# Nanobody design review: bacterial methenyltetrahydrofolate cyclohydrolase

The target is a bacterial methenyltetrahydrofolate cyclohydrolase: MPPAKDVDGVSFSQQGRLALGQPDIAPSTPLGGLLLLRHYGIEVAGRHAVVIGRSPVVGRPLALLLLAADATVTICHSRTRNLADITRQADILLAAAGQPGLVTPDMVKPGTVVVDFGVSVIDGKLVGDVDPAVSERAGALTPVPGGTGPVTTAGLACNLLHLAGLWPDWPPR

Starting nanobody, numbered sequentially along the chain: DVQLQASGGGSVQAGGSLRLSCVASQNIIGISYVGWYRQVPGSQRERVALIGGGAIRYAGSVEGRFTISRDNAKNSIYLQMNNLKPEDSAVYYCRAFNFLNYWGQGTQVTVSS

Backbone model:
């Protein structure tokens, strides 16, 4: 995909820029997560952000966006040993593994900000990576559906404005 | 600034029914995890019913007797409580959770034997 037509920031060129700390645009799903945190006034800089998942569309660019925003980032995946011990350290836990119900209440410390990027279909319904009961322990949790989806659309629109030259300060740091 | 207004509580004899309602001040019910919780004095607030994650979850003590539902067009959450027992007496709180946690003010349910 040519970089000029990559409005969702998934090309090698766009992801390479992000990895080098020189982002032009970024994938809309993880970018939507950052926009959501910013909207709610959640400081990312200096916080321990734990990302579960490392896909090129969500987990990897998400970790790089968090790093660019001065977070301390831990990246976890299906081969991570003792995942719950790691996730309990998170100030911000971001689930992007595509595994329904992976994150349970015992995997977060009280007050953790949890962003659920998981979207799976089970019996015709959308299900996230985070057990809804986590909402009873977390300080904040995005639901599925209704959490990151609308902000992903906003992220795509902002990418388009930036590429059109109408928003040169995009993406936000 | 989202407010939840719970209503429908009251006194009823054992075996009776009540229907609790909860109306949100903003159009958030369709994009939230929603539920009902209850608390008796001296105890922790306990989950009664939760809609989220593609499923409905009930406390074992109320399963088969209580039904949670929502009406996204009316921005409302409901709890139909049938075959009420004295141990169901509590203050019932509705909850909507869309990134932030929103609680209703509570409505008292009292079941006499």
């Amino acid at each position: 995909m040519p970089p000029a037509k990559d409005v969702d920031g998934v090309s090698f060129s766009q992801q390479g820029r992000l990895a080098l700390g020189q982002p032009d645009i970024a994938p809309s799903t993880p970018l939507g997560g950052l926009l959501l945190l910013r909207h709610y006034g959640i400081e990312v800089a200096g916080r321990h952000a734990v990302v579960i998942g490392r896909s090129p569309v969500v987990g990897r660019p998400l970790a790089l966006l968090l790093l660019a925003a001065d977070a301390t980032v831990t990246i976890c995946h299906s081969r991570t040993r003792n995942l719950a011990d790691i996730t309990r350290q998170a100030d911000i836990l971001l689930a992007a593994a595509g595994q329904p119900g992976l994150v349970t209440p015992d995997m977060v410390k009280p007050g953790t900000v949890v962003v659920d990027f998981g979207v799976s279909v089970i019996d015709g319904k959308l299900v996230g990576d985070v057990d809804p009961a986590v909402s009873e322990r977390a300080g904040a949790l995005t639901p599925v559906p209704g959490g990151t989806g609308p902000v992903t659309t906003a992220g795509l629109a902002c990418n388009l404005l930036h590429l059109a030259g109408l928003w040169p300060d995009w993406p936000p740091r | 600034d989202v407010q939840l207004q719970a209503s429908g509580g009251g006194s009823v004899q054992a075996g009776g029914s009540l229907r609790l309602s909860c109306v949100a001040s903003q159009n958030i019910i369709g994009i939230s995890y929603v539920g009902w919780y209850r608390q008796v004095p001296g105890s922790q607030r306990e989950r009664v019913a939760l809609i989220g994650g593609g499923a409905i979850r009930y406390a074992g003590s109320v399963e088969g007797r209580f039904t949670i539902s929502r009406d996204n067009a009316k921005n409302s959450i409901y709890l139909q409580m049938n075959n009420l027992k004295p141990e169901d007496s509590a203050v019932y709180y509705c909850r909507a959770f869309n990134f932030l946690n929103y609680w209703g003010q509570g409505t008292q349910v009292t079941v006499s034997s």

Every structure here is a computed model, and every effect on binding is predicted from those models rather than measured.

## CDR2 and CDR3

The first mutant combines L50M, G53S and A55M in CDR2. In the starting design, L50 rests on target P132, G53 grazes target L126, V127, P132 and V144, and A55 has no lasting contact. As modelled, this mutant may well bind more tightly than the start, and it becomes the parent for further mutations. M50 reaches target E136 as well as P132, S53 meets target V127 and hydrogen-bonds to the V144 backbone, and M55 brushes P132. Fuller coverage of this patch probably helps, though this comparison cannot apportion the credit.

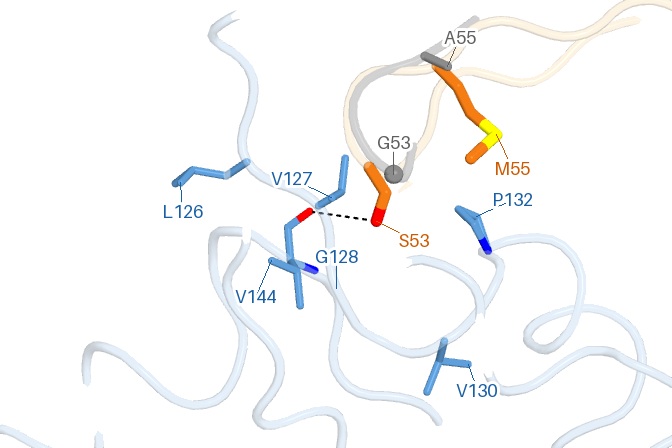
G53S and A55M near target V127, P132 and V144, with old side chains in gray, new ones in orange and target residues in blue. In every panel, a dashed line is a polar contact in that particular model; the description keeps to bonds found in a majority of the models.

G52N, R95I and N101Y come together. The parent's G52 lightly touches target P132, and its N101 target S135. Binder R95 lies against target S135 and E136, hydrogen-bonding to the serine's side chain and backbone. With these mutations, predicted binding is far down against the parent. No reliable pose emerges. Isoleucine cannot reproduce arginine's hydrogen bonds, but either of the other mutations could also be responsible.

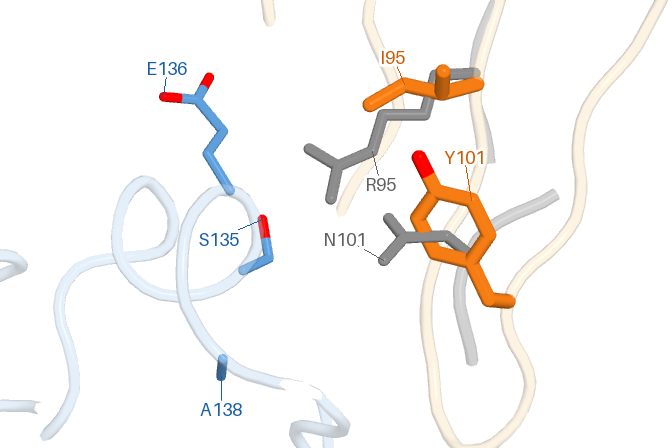
N101Y and R95I, laid onto the parent's pose beside target S135, E136 and A138.

F99L changes a CDR3 ring that sits among target L36, Y40, I42, V113, A140 and T142, while its backbone hydrogen-bonds to that of target L141. The short version: likely worse predicted binding. L99 keeps only L36, Y40 and T142 and loses the backbone bond. Binder Y33, S53 and R95 also lose hydrogen bonds, although some new contacts form. Leucine seems too small to fill this largely hydrophobic pocket.

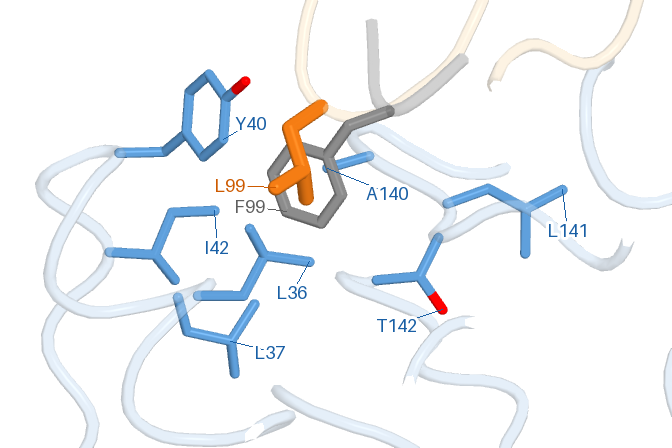
F99L among target L36, Y40, I42, A140, L141 and T142.

S53G removes the binder serine that touches target V127 and bonds to the V144 backbone. Against this target, the prediction is essentially no effect, and the parent keeps S53. Glycine only skims the same surface. The serine's contacts therefore appear dispensable here, which suggests that the first mutant's gain comes from L50M, A55M or both.

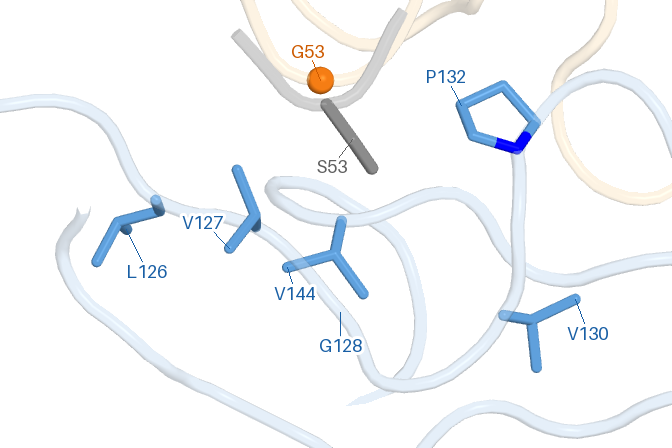
S53G beside target L126, V127, P132 and V144.

## CDR1 and its neighbors along target D131 to G146

Y33V is paired with R57N. Binder Y33 lies across target P132, L141 and P143 and hydrogen-bonds to the V144 backbone, while binder R57 forms a salt bridge with target D131. On evaluation, this binder is predicted to bind far more weakly than the parent. Its placement on the target is uncertain. Giving up a broad aromatic surface and a charge pair at once is a plausible cause, but the two effects cannot be separated.

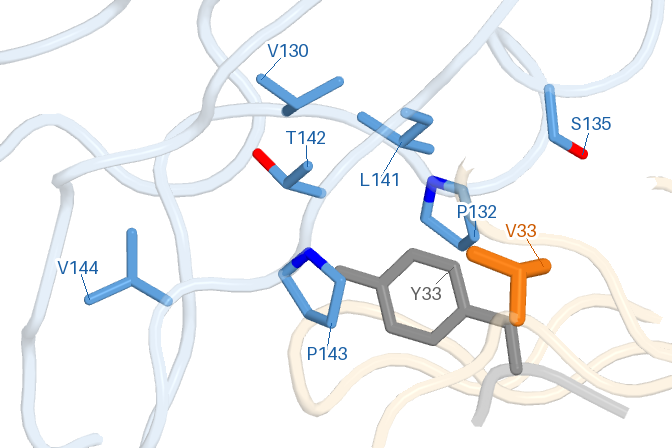
Y33V near target P132, L141, P143 and V144.

I31L alters a CDR1 residue that leans on target G146. Taken alone, it may well tighten binding, according to the prediction, and L31 joins the parent. The leucine makes only glancing contact with target P143, P145 and G146, so the contacts do not explain the gain.

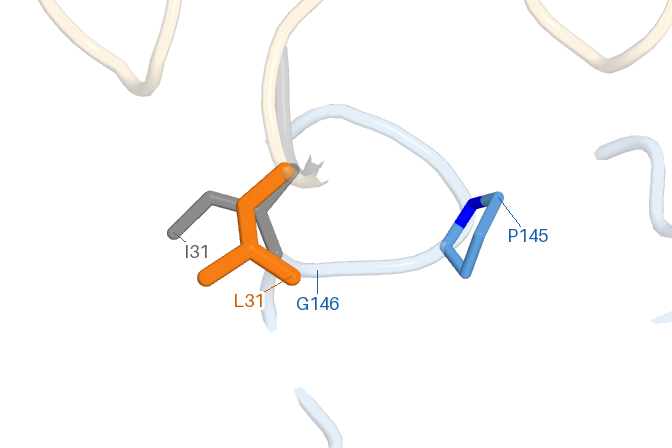
I31L next to target P145 and G146.

The next mutant carries Y33I and S53G. In this parent, Y33 covers target P132 and P143 and bonds to the V144 backbone, and S53 touches target V127. With the pair on the binder, computed binding is down. I33 keeps both prolines but has no hydroxyl for the hydrogen bond, and G53 makes only faint contact. Since S53G is neutral in the earlier parent, suspicion falls on Y33I.

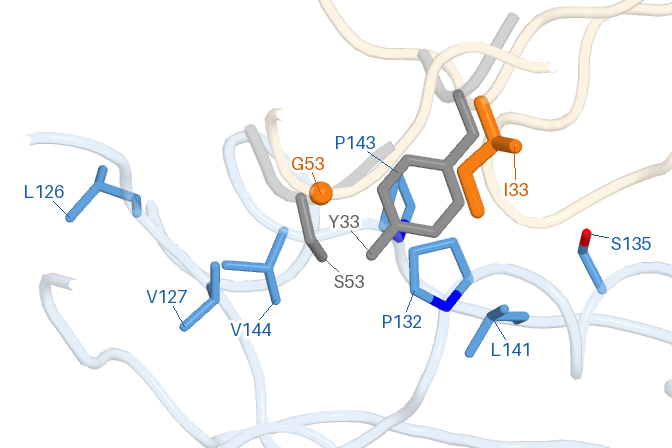
Y33I and S53G with target V127, P132, P143 and V144.

Y33R, M50Y and F97Y span all three loops. Binder Y33 sits on the two target prolines, M50 on target P132 and E136, and F97 on target S135, A140 and L141. In short, much worse binding is expected. The mutant has no dependable pose. A charge on a nonpolar patch or crowding by either tyrosine could each contribute.

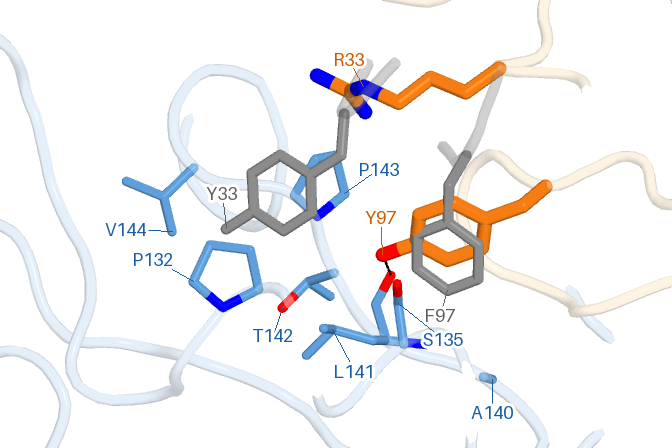
F97Y and Y33R near target P132, S135, A140, L141 and P143.

Y33I is now made by itself, replacing the tyrosine that contacts target P132, P143 and the V144 backbone. For this target, the change is predicted to be unfavorable, and the parent stands. I33 touches target P132, L141 and P143, while binder M50 gains target A133 and binder S53 gains a backbone bond to V144. In this parent, those additions apparently fail to make up for the ring and its hydrogen bond.

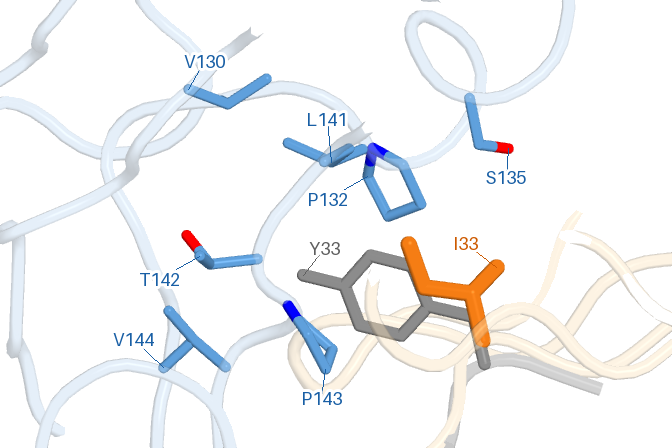
Y33I beside target P132, L141, P143 and V144.

## The hydrophobic pocket and the CDR2 face

R95H and F99I both fall in CDR3, where R95 hydrogen-bonds to target S135 and F99 fills the pocket beside target L36 and Y40. When evaluated, the mutant is expected to bind far more weakly than the parent. H95 scarcely reaches S135. I99 retains the backbone bond to target L141 but loses I42, V113 and A140. Both replacements look too short for the original contacts.

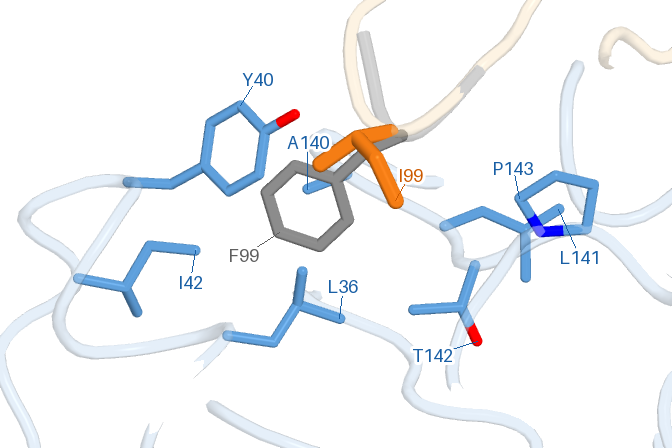
F99I, from the double mutant, among target L36, Y40, I42, L141 and T142.

G52M and G54W replace two CDR2 glycines, the first grazing target P132 and the second target K125 and L126. Taken as a pair, they may well leave predicted binding far weaker than the parent's. No trustworthy pose results. Glycine permits close approach and unusual backbone angles, so large side chains may collide with the target or distort the loop.

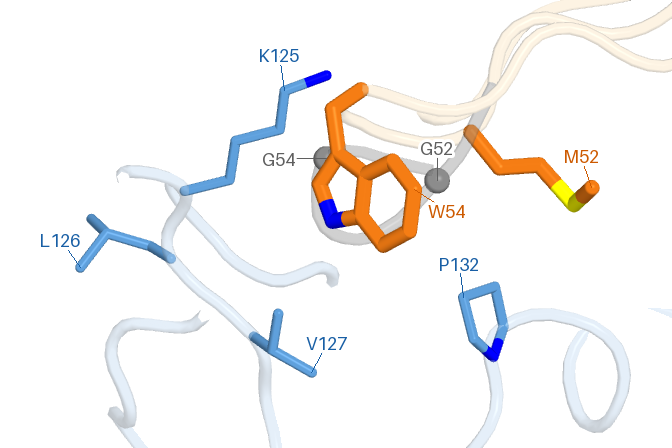
G54W and G52M near target K125, L126, V127 and P132.

M50T changes the binder methionine lying against target P132 and E136. With threonine here, modelled binding is sharply down from the parent. T50 has no persistent target contact, and an added contact between binder F99 and target L141 does not compensate. The position seems to need a longer nonpolar side chain to reach the proline.

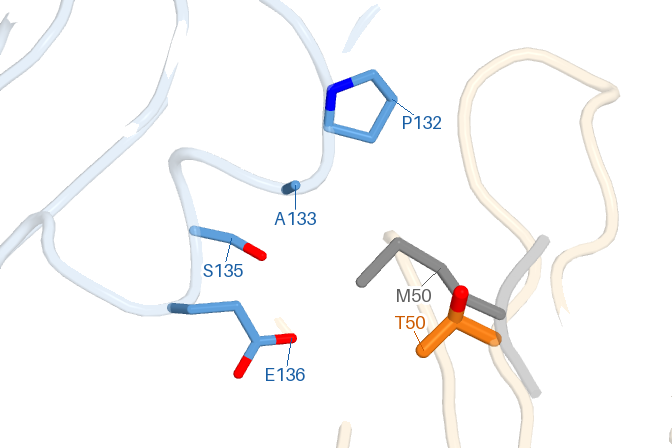
M50T facing target P132, A133, S135 and E136.

F99I is made singly, replacing the binder ring that spans the pocket from target L36 and Y40 to V113 and A140. The brief verdict from the prediction: likely much worse binding. I99 touches only target Y40 and T142, though the backbone bond to L141 survives. That bond appears insufficient without a filled pocket, and F99I needs no help from R95H to cause a large drop.

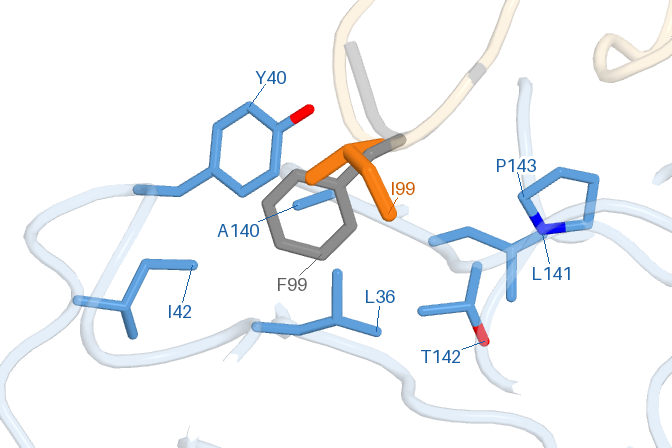
F99I with target L36, Y40, I42, A140, L141 and T142.

G52I alters the binder glycine that just brushes target P132. Its predicted effect on binding is strongly unfavorable. Once more the binder cannot be placed with confidence, as with the mutants carrying asparagine or methionine here. This single mutation strengthens the inference that position 52 lacks room for a sizable side chain or needs glycine's flexibility.

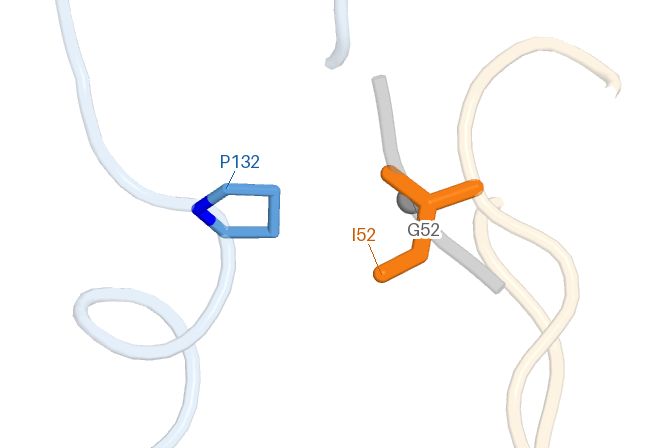
G52I next to target P132.

## The surface around target P132 and S135

Y33I is combined with M50L, which restores the starting leucine. The parent's Y33 contacts target P132, P143 and the V144 backbone, and its M50 contacts target P132 and E136. Once evaluated, this binder is predicted to bind more strongly, and it becomes the parent.

I33 now meets target P132, S135, L141 and P143, and L50 meets P132 and A133. Binder S53 gains a backbone bond to target G128, and M55 reaches target G101 and V127. Meanwhile binder R95 loses part of its hold on S135, and F99 its backbone bond. Because Y33I is unfavorable alongside M50, its value seems to depend on position 50, perhaps because isoleucine and leucine together let the binder settle differently around P132.

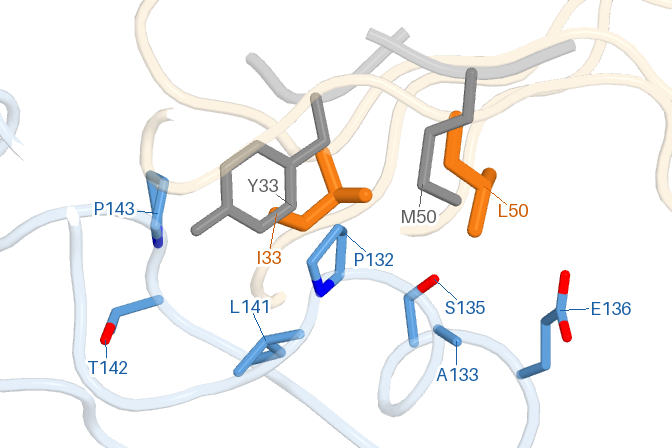
Y33I and M50L around target P132, A133, S135, L141 and P143.

F97T replaces a CDR3 ring that now lies over target S135, G139, A140 and L141. On its own, this mutation may well give tighter binding in the model, and it is carried forward. T97 touches only S135. Binder R95 regains its hydrogen bond to that serine's side chain and S53 gains target P132, while I33 loses target S135 and M55 loses target G101. The smaller residue may give its neighbors room to seat themselves, since its own contacts do not account for the gain.

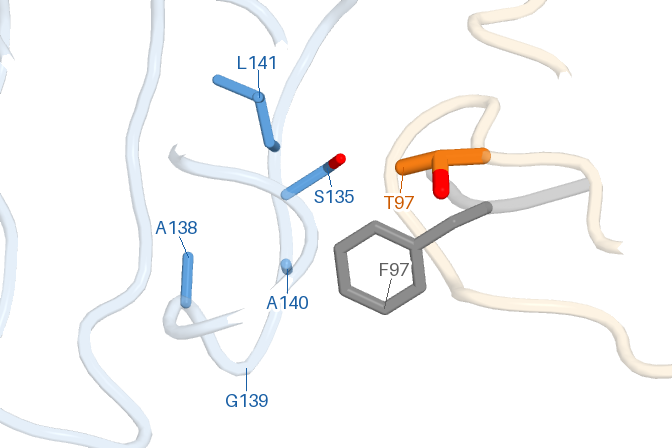
F97T beside target S135, G139, A140 and L141.

I33T changes the binder isoleucine resting on target P132, L141 and P143. With this mutation, expected binding is far down, and the parent keeps I33. T33 touches target P132 and S135 but loses L141 and P143, and the CDR2 contacts shift. A smaller, more polar side chain probably covers this nonpolar patch poorly.

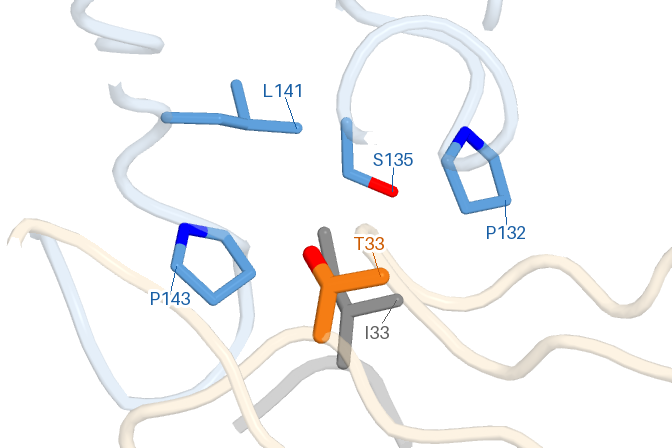
I33T among target P132, S135, L141 and P143.

## The whole interface

The best design carries I31L, Y33I, G53S, A55M and F97T, with position 50 back at leucine. It has a confidently modelled interface and is predicted to bind far better than the start.

Final sequence: DVQLQASGGGSVQAGGSLRLSCVASQNIIGLSIVGWYRQVPGSQRERVALIGSGMIRYAGSVEGRFTISRDNAKNSIYLQMNNLKPEDSAVYYCRATNFLNYWGQGTQVTVSS

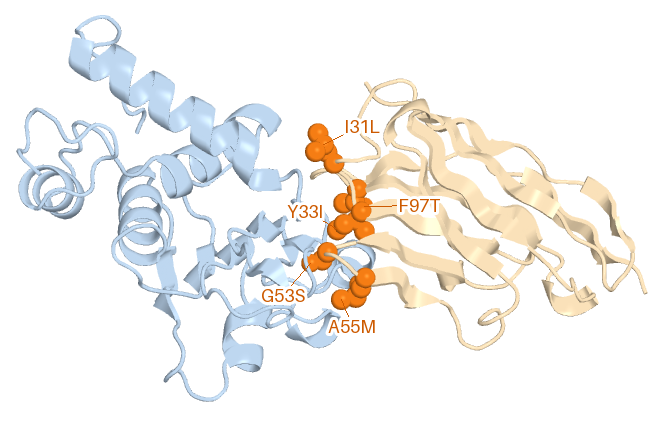
The final complex, with the target in pale blue, the binder in pale orange and side chains that differ from the start as orange spheres.

The predictions favor a binder that covers two nonpolar sites. The pocket formed by target L36, Y40, I42, V113, A140 and T142 prefers phenylalanine at binder position 99. The patch around target P132, L141 and P143 prefers substantial hydrophobic side chains at binder positions 33 and 50, chosen as a pair: isoleucine with leucine does best, while tyrosine beats isoleucine when position 50 is methionine. Leucine at 31 and a small threonine at 97 are also favored, despite making less contact than the residues they replace. Position 53 accepts serine or glycine in the one direct comparison.

Polar contacts border these sites: binder R95 with target S135, R57 with target D131, and framework Y37 and R47 with target E136. Keeping them is prudent, although R57 and R95 are changed only in combinations and the framework pair is untested.

The predictions disfavor leucine or isoleucine at binder position 99, threonine at 33 or 50, and added bulk in place of G52.